# Designing a minibinder for a RelE/ParE family toxin

Target, a type II toxin-antitoxin system RelE/ParE family toxin from an Acidobacteriota bacterium: MKSLPQVAGTRSTTSGESWTVAVVRLSSHARESYLRLARADRRLWLRVDRALDRLTETPEIGKPLSGPLLHHRSHRVGPVRIVYRIESNGGLTVLVLDIAQRGHVYRRS

Starting binder, 80 residues: MLSDEEFERIAERYFSIKKRALQNLKRAIRSNPDGEARREALKAYRRTIKLLENFGEDILDKPDDTEIFEIFARFLLGIQ

The target site is mostly helical. It combines basic residues (Arg31, Arg39, Arg42, Arg43, Arg50), acidic ones (Asp49, Asp53, Glu57) and nonpolar or aromatic ones (Tyr34, Leu35, Trp45, Leu46), beside a strand bearing Val23, Val24 and Leu26.

All structures and outcomes here are computed by a predictive model, not measured in an assay. Each mutant is built on and compared with the reference, the best design so far. Initially that is the starting binder, which the model cannot place reliably on the target.

## 1. T66E

Problem: What does T66E, in binder helix 3, do?

Solution: It is predicted to be tolerated, with about the same result, so the reference stays. The new glutamate finds no lasting partner on the target, which may explain why its charge matters little.

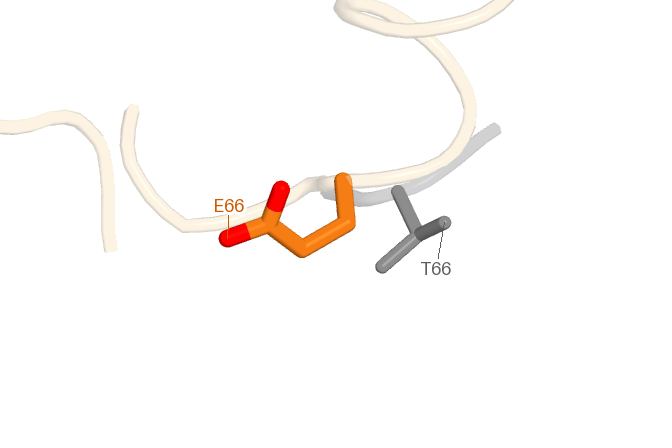
T66E, with the old side chain gray and the new one orange; target residues, blue in close-ups, are too distant to appear here. Dashes in these pictures mark polar contacts in a single prediction; a bond that most other predictions lack is treated as absent in the text.

## 2. K18R+I49F

Problem: How does K18R+I49F, spanning binder helices 1 and 2, fare?

Solution: Predicted affinity is lower. One replacement keeps a positive charge and the other adds an aromatic ring, but neither design docks reliably, so contacts offer no explanation.

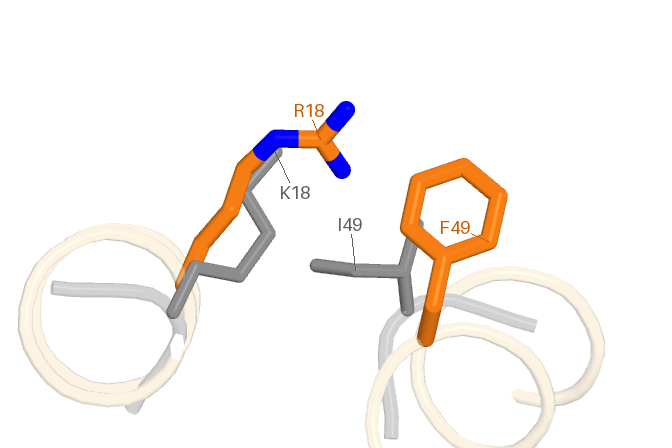
K18R+I49F, with the old binder laid onto the new pose and no target residue near enough to draw.

## 3. L2E+Y14R

Problem: What follows from L2E+Y14R, in the binder's opening loop and helix 1?

Solution: The pair is predicted to impair binding. Both replacements exchange largely nonpolar surface for charge; without a dependable pose, the cause remains unclear.

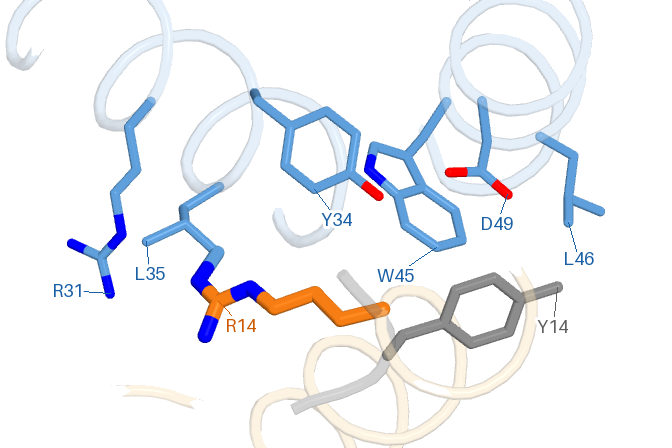
Y14R with target Arg31, Tyr34, Leu35, Trp45, Leu46 and Asp49.

## 4. K18Y+I49Y

Problem: What happens with two tyrosines, K18Y+I49Y?

Solution: This mutant is predicted to bind worse. Binder helix 1 loses a charge and helix 2 gains bulk, but the placement is too uncertain to interpret.

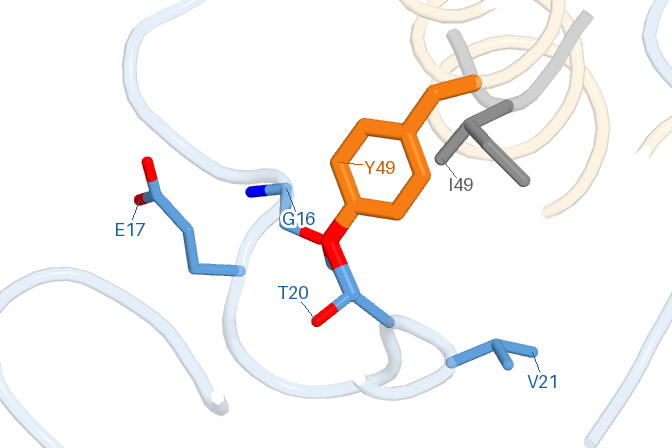
I49Y with target Gly16, Glu17, Thr20 and Val21, the old binder laid onto the new pose.

## 5. D4Q

Problem: Does D4Q, early in binder helix 1, change anything?

Solution: The mutant is less likely to bind, by the model. An acid becomes a neutral amide, again with no trustworthy contacts to explain the result.

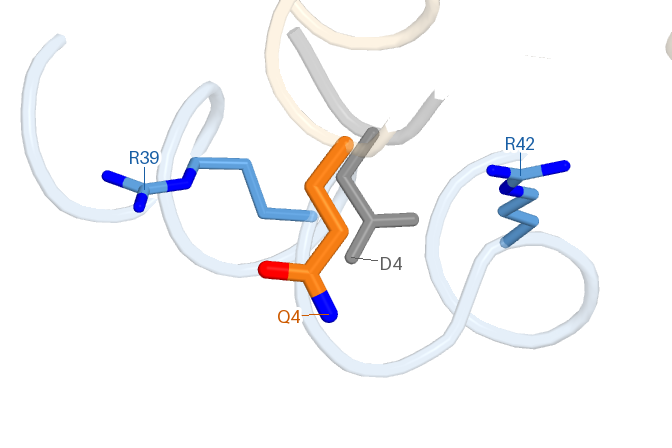
D4Q with target Arg39 and Arg42.

## 6. E36R+E53Q

Problem: What is the effect of E36R+E53Q, both in binder helix 2?

Solution: It is predicted to be advantageous and becomes the reference. The binder now has a defined pose: its Gln53 lies against target Arg50 and hydrogen-bonds to target Asp53, while its Arg36 makes no consistent contact. The amide plausibly avoids repulsion between two acids, though neither replacement is tested alone.

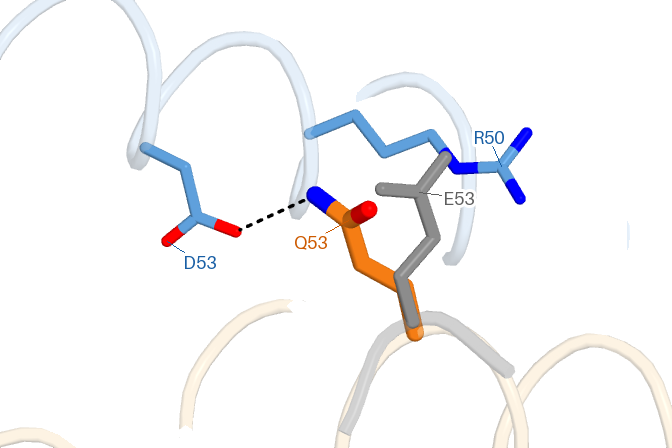
E53Q with target Arg50 and Asp53.

## 7. R38L

Problem: How does R38L, in binder helix 2, compare?

Solution: It is predicted to be damaging. Binder Arg38 only grazes target Gly16, whereas leucine rests on target Trp19. The pose shifts: binder Phe7 and Ala11 meet target Arg42 and Trp45, respectively, and binder Leu22 leaves target Val21. These mixed changes do not clearly explain the decline.

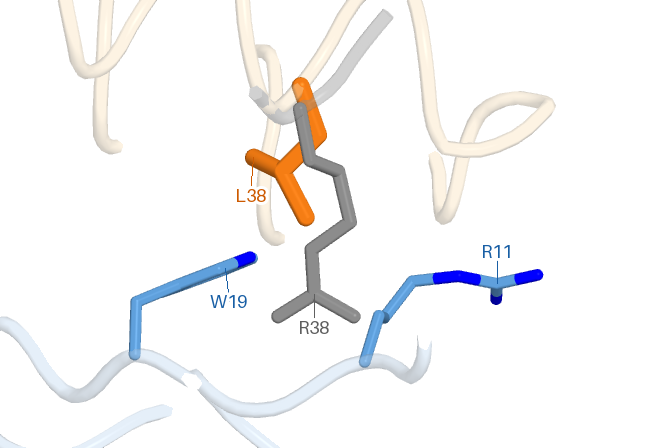
R38L with target Arg11 and Trp19, the old binder laid onto the new pose.

## 8. L22F+L60G

Problem: What does L22F+L60G, in binder helices 1 and 2, do?

Solution: Predicted affinity is far lower, and the pose becomes uncertain. In the reference, binder Leu22 touches target Val21 and Val23, and binder Leu60 nestles against target Arg42, Arg43 and Leu46. Phenylalanine may crowd the first patch, while glycine removes the side chain from the second and may loosen the helix. Either could be responsible.

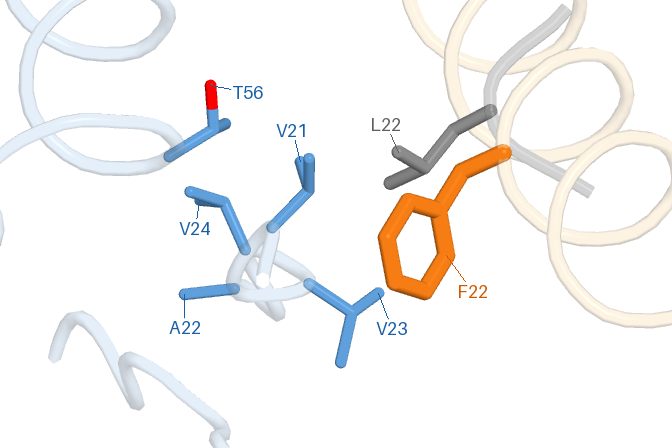
L22F with target Val21, Ala22, Val23, Val24 and Thr56.

## 9. I59Y

Problem: What comes of I59Y, late in binder helix 2?

Solution: The mutant is predicted to bind worse. Binder Ile59 has a backbone hydrogen bond with target Arg42; tyrosine both hydrogen-bonds to and leans on that arginine. Meanwhile, binder Asp4 and Phe7 move from target Arg39 to Arg42, and binder Tyr14 loses its hydrogen bond to target Asp49. That loss may outweigh the local gain.

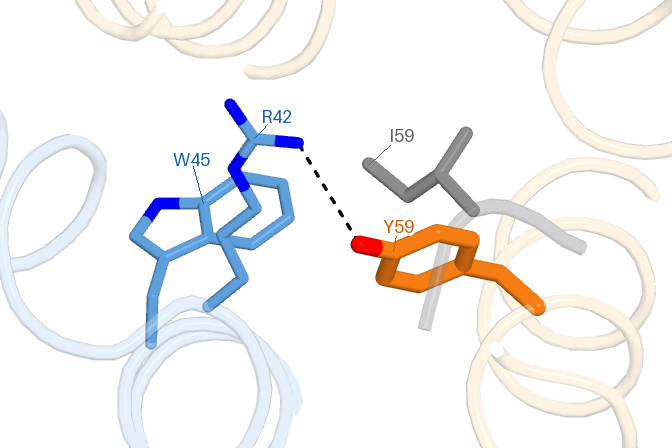
I59Y with target Arg42 and Trp45.

## 10. I10A+R46E

Problem: How does I10A+R46E, in binder helices 1 and 2, fare?

Solution: It is predicted to impair binding. Binder position 10 has no steady contact before or after. Binder Arg46, however, forms a salt bridge with target Glu57 that glutamate cannot keep. The pose shifts, with contacts gained and lost elsewhere. Charge reversal is a plausible cause, but alanine could also weaken the binder's own packing.

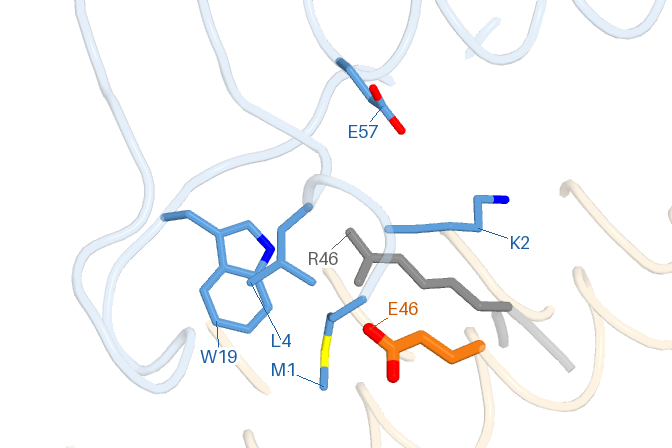
R46E with target Met1, Lys2, Leu4, Trp19 and Glu57.

## 11. F7D

Problem: What happens with F7D, in binder helix 1?

Solution: By the model, binding is less likely. Binder Phe7 covers target Ala38 and Arg39; aspartate instead forms a salt bridge with target Arg42, which loses a backbone hydrogen bond with binder Lys62. The ion pair apparently does not repay the lost aromatic packing.

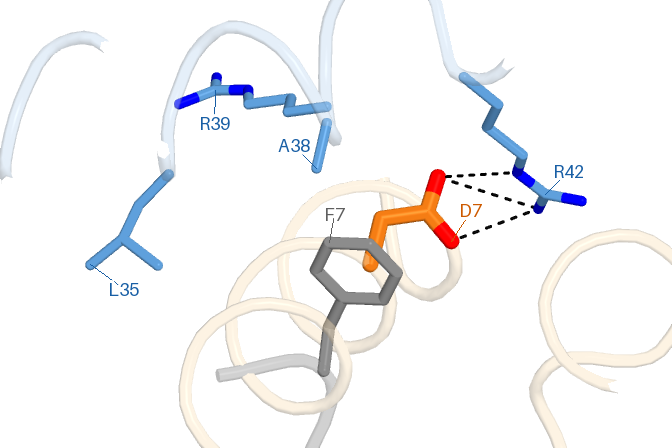
F7D with target Leu35, Ala38, Arg39 and Arg42.

## 12. L60F

Problem: What is the effect of L60F, in binder helix 2?

Solution: It is predicted to be severely damaging, leaving no reliable pose. Binder Leu60 fits against target Arg42, Arg43 and Leu46. Phenylalanine is also hydrophobic, so its larger, rigid shape is the likely difficulty.

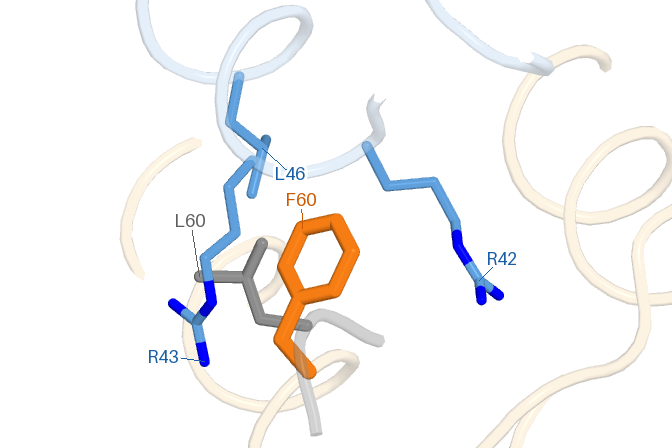
L60F with target Arg42, Arg43 and Leu46.

## 13. L25D

Problem: How does L25D, in binder helix 1, compare?

Solution: This mutant is predicted to bind far worse and no longer docks convincingly. Binder Leu25 sits against target Val21 in the reference. Aspartate is costly to bury and less suited to helices, and either property could contribute.

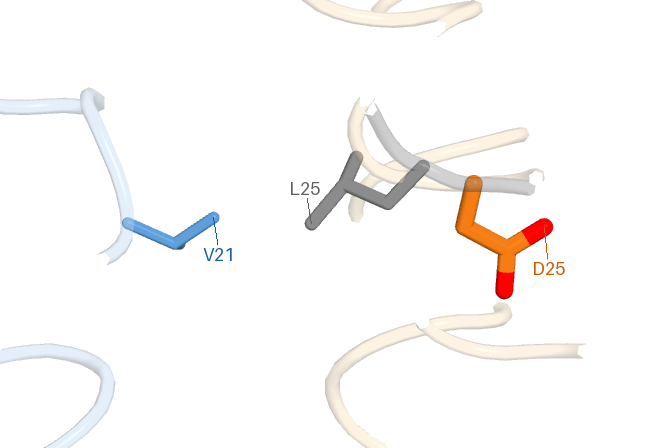
L25D with target Val21, the mutant laid onto the earlier design's pose.

## 14. F7L+K18L

Problem: What do two leucines in binder helix 1, F7L+K18L, do?

Solution: They are predicted to impair binding greatly, and the placement becomes unreliable. Binder Phe7 loses the ring that meets target Ala38 and Arg39, and binder Lys18 loses the charge that bridges target Asp49 and Asp53. Leaving those acids unpaired may be costly, but the two effects cannot be separated.

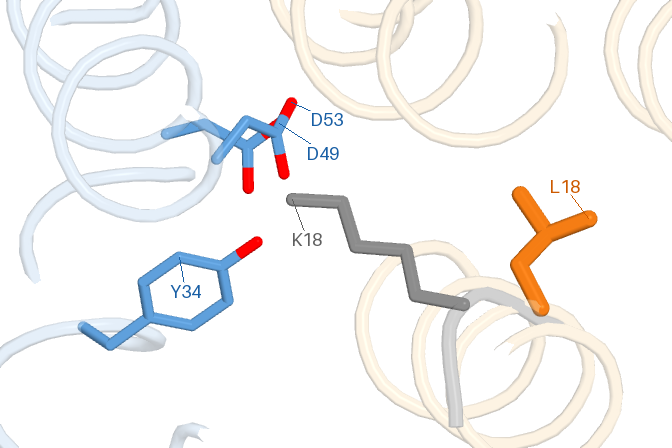
K18L with target Tyr34, Asp49 and Asp53, the mutant laid onto the earlier design's pose.

## 15. S16D

Problem: What follows from S16D, in binder helix 1?

Solution: Predicted affinity is higher, and this mutant becomes the reference. Binder Ser16 has no lasting contact, and aspartate only brushes target Arg31. The pose shifts, however: target Arg42 gains backbone hydrogen bonds with binder Leu2 and Ser3 and a salt bridge with binder Asp4, while some contacts with target Arg39 and Val21 lapse. The benefit may come from this repositioning or from longer-range attraction to the arginines.

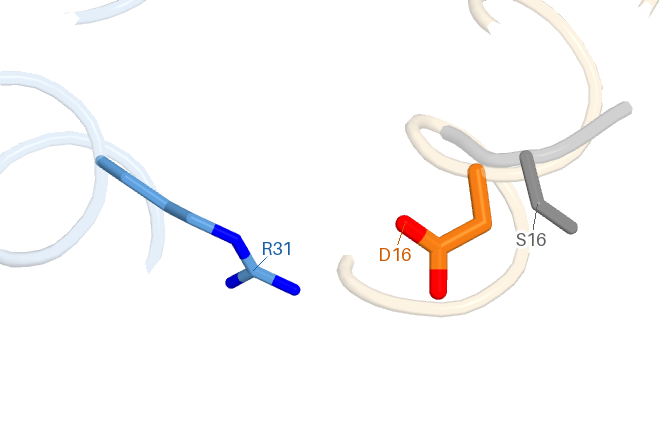
S16D with target Arg31.

## 16. F15W

Problem: What does F15W, in binder helix 1, do?

Solution: It is predicted to improve binding greatly and is carried forward. Like the phenylalanine before it, binder Trp15 lies against target Leu26 and Tyr34, and binder Tyr45 now reaches target Thr56. The broader indole ring probably fills the same hydrophobic patch more completely.

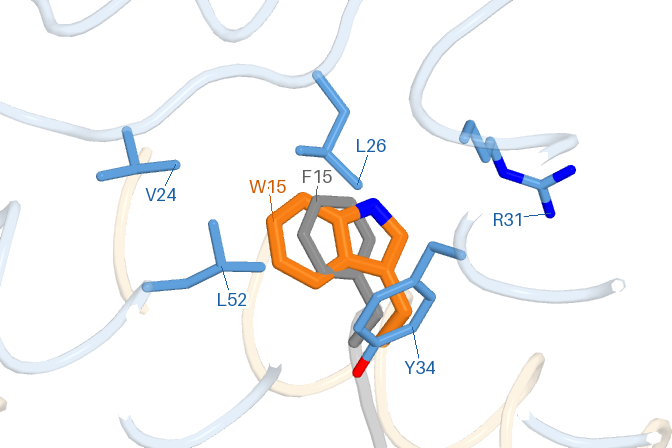
F15W with target Val24, Leu26, Arg31, Tyr34 and Leu52.

## 17. Y45F

Problem: How does Y45F, in binder helix 2, fare?

Solution: Predicted affinity is lower, so the reference stays. Binder Tyr45 rests on target Thr56, whereas phenylalanine merely skims target Val21. Binder Ile49 and Glu57 also lose packing with target Asp53 and Arg50, respectively, although binder Asp65 gains a salt bridge to target Arg42. The hydroxyl may help seat the ring and its helix.

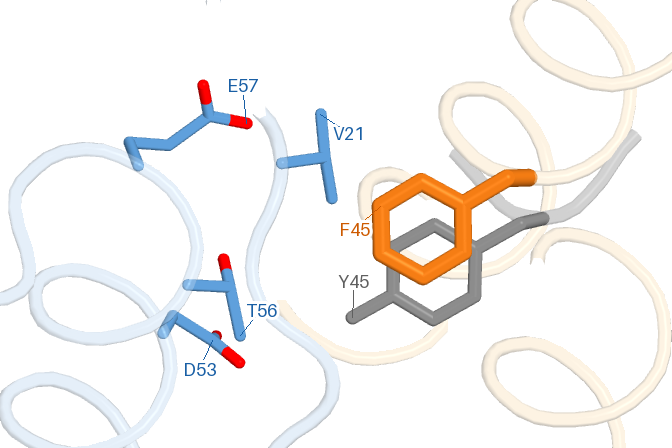
Y45F with target Val21, Asp53, Thr56 and Glu57.

## What the target wants

The best design is mutant 16, carrying F15W+S16D+E36R+E53Q, and it is predicted to bind far better than the start.

Its sequence: MLSDEEFERIAERYWDIKKRALQNLKRAIRSNPDGRARREALKAYRRTIKLLQNFGEDILDKPDDTEIFEIFARFLLGIQ

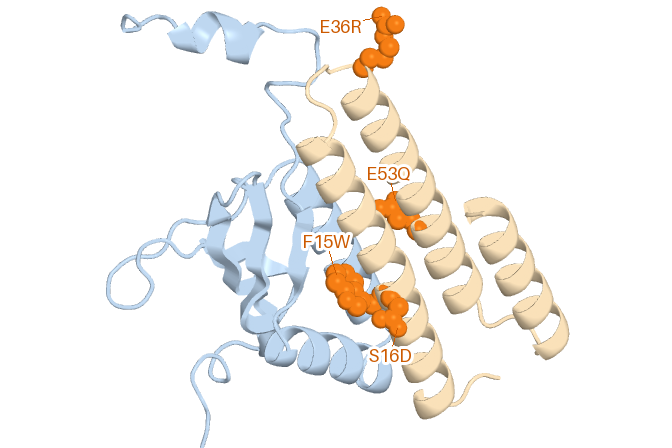
The final complex, target pale blue and binder pale orange, with side chains that differ from the start as orange spheres.

The predictions favor an aromatic face on binder helix 1: Trp15 against target Leu26 and Tyr34, with binder Phe7 and Tyr14 against target Trp45. They also favor keeping binder leucines at 25 and 60, and probably 22, along with tyrosine at 45.

Around this packing, the favored design matches charges. Binder Asp4, Glu8, Glu12 and Glu57 pair with target Arg42, Arg39, Arg31 and Arg50, respectively, and aspartate is preferred to serine at binder position 16. Binder Lys18 bridges target Asp49 and Asp53, binder Arg46 meets target Glu57, and neutral binder Gln53 hydrogen-bonds to target Asp53.

The predictions disfavor aspartate at binder positions 7 and 25, phenylalanine at 45 and 60, and tyrosine at 59. Mutants that replace binder Lys18 or Arg46 also fare worse, though always alongside another replacement. A new local contact can accompany lower predicted affinity, so judge each replacement across the whole interface.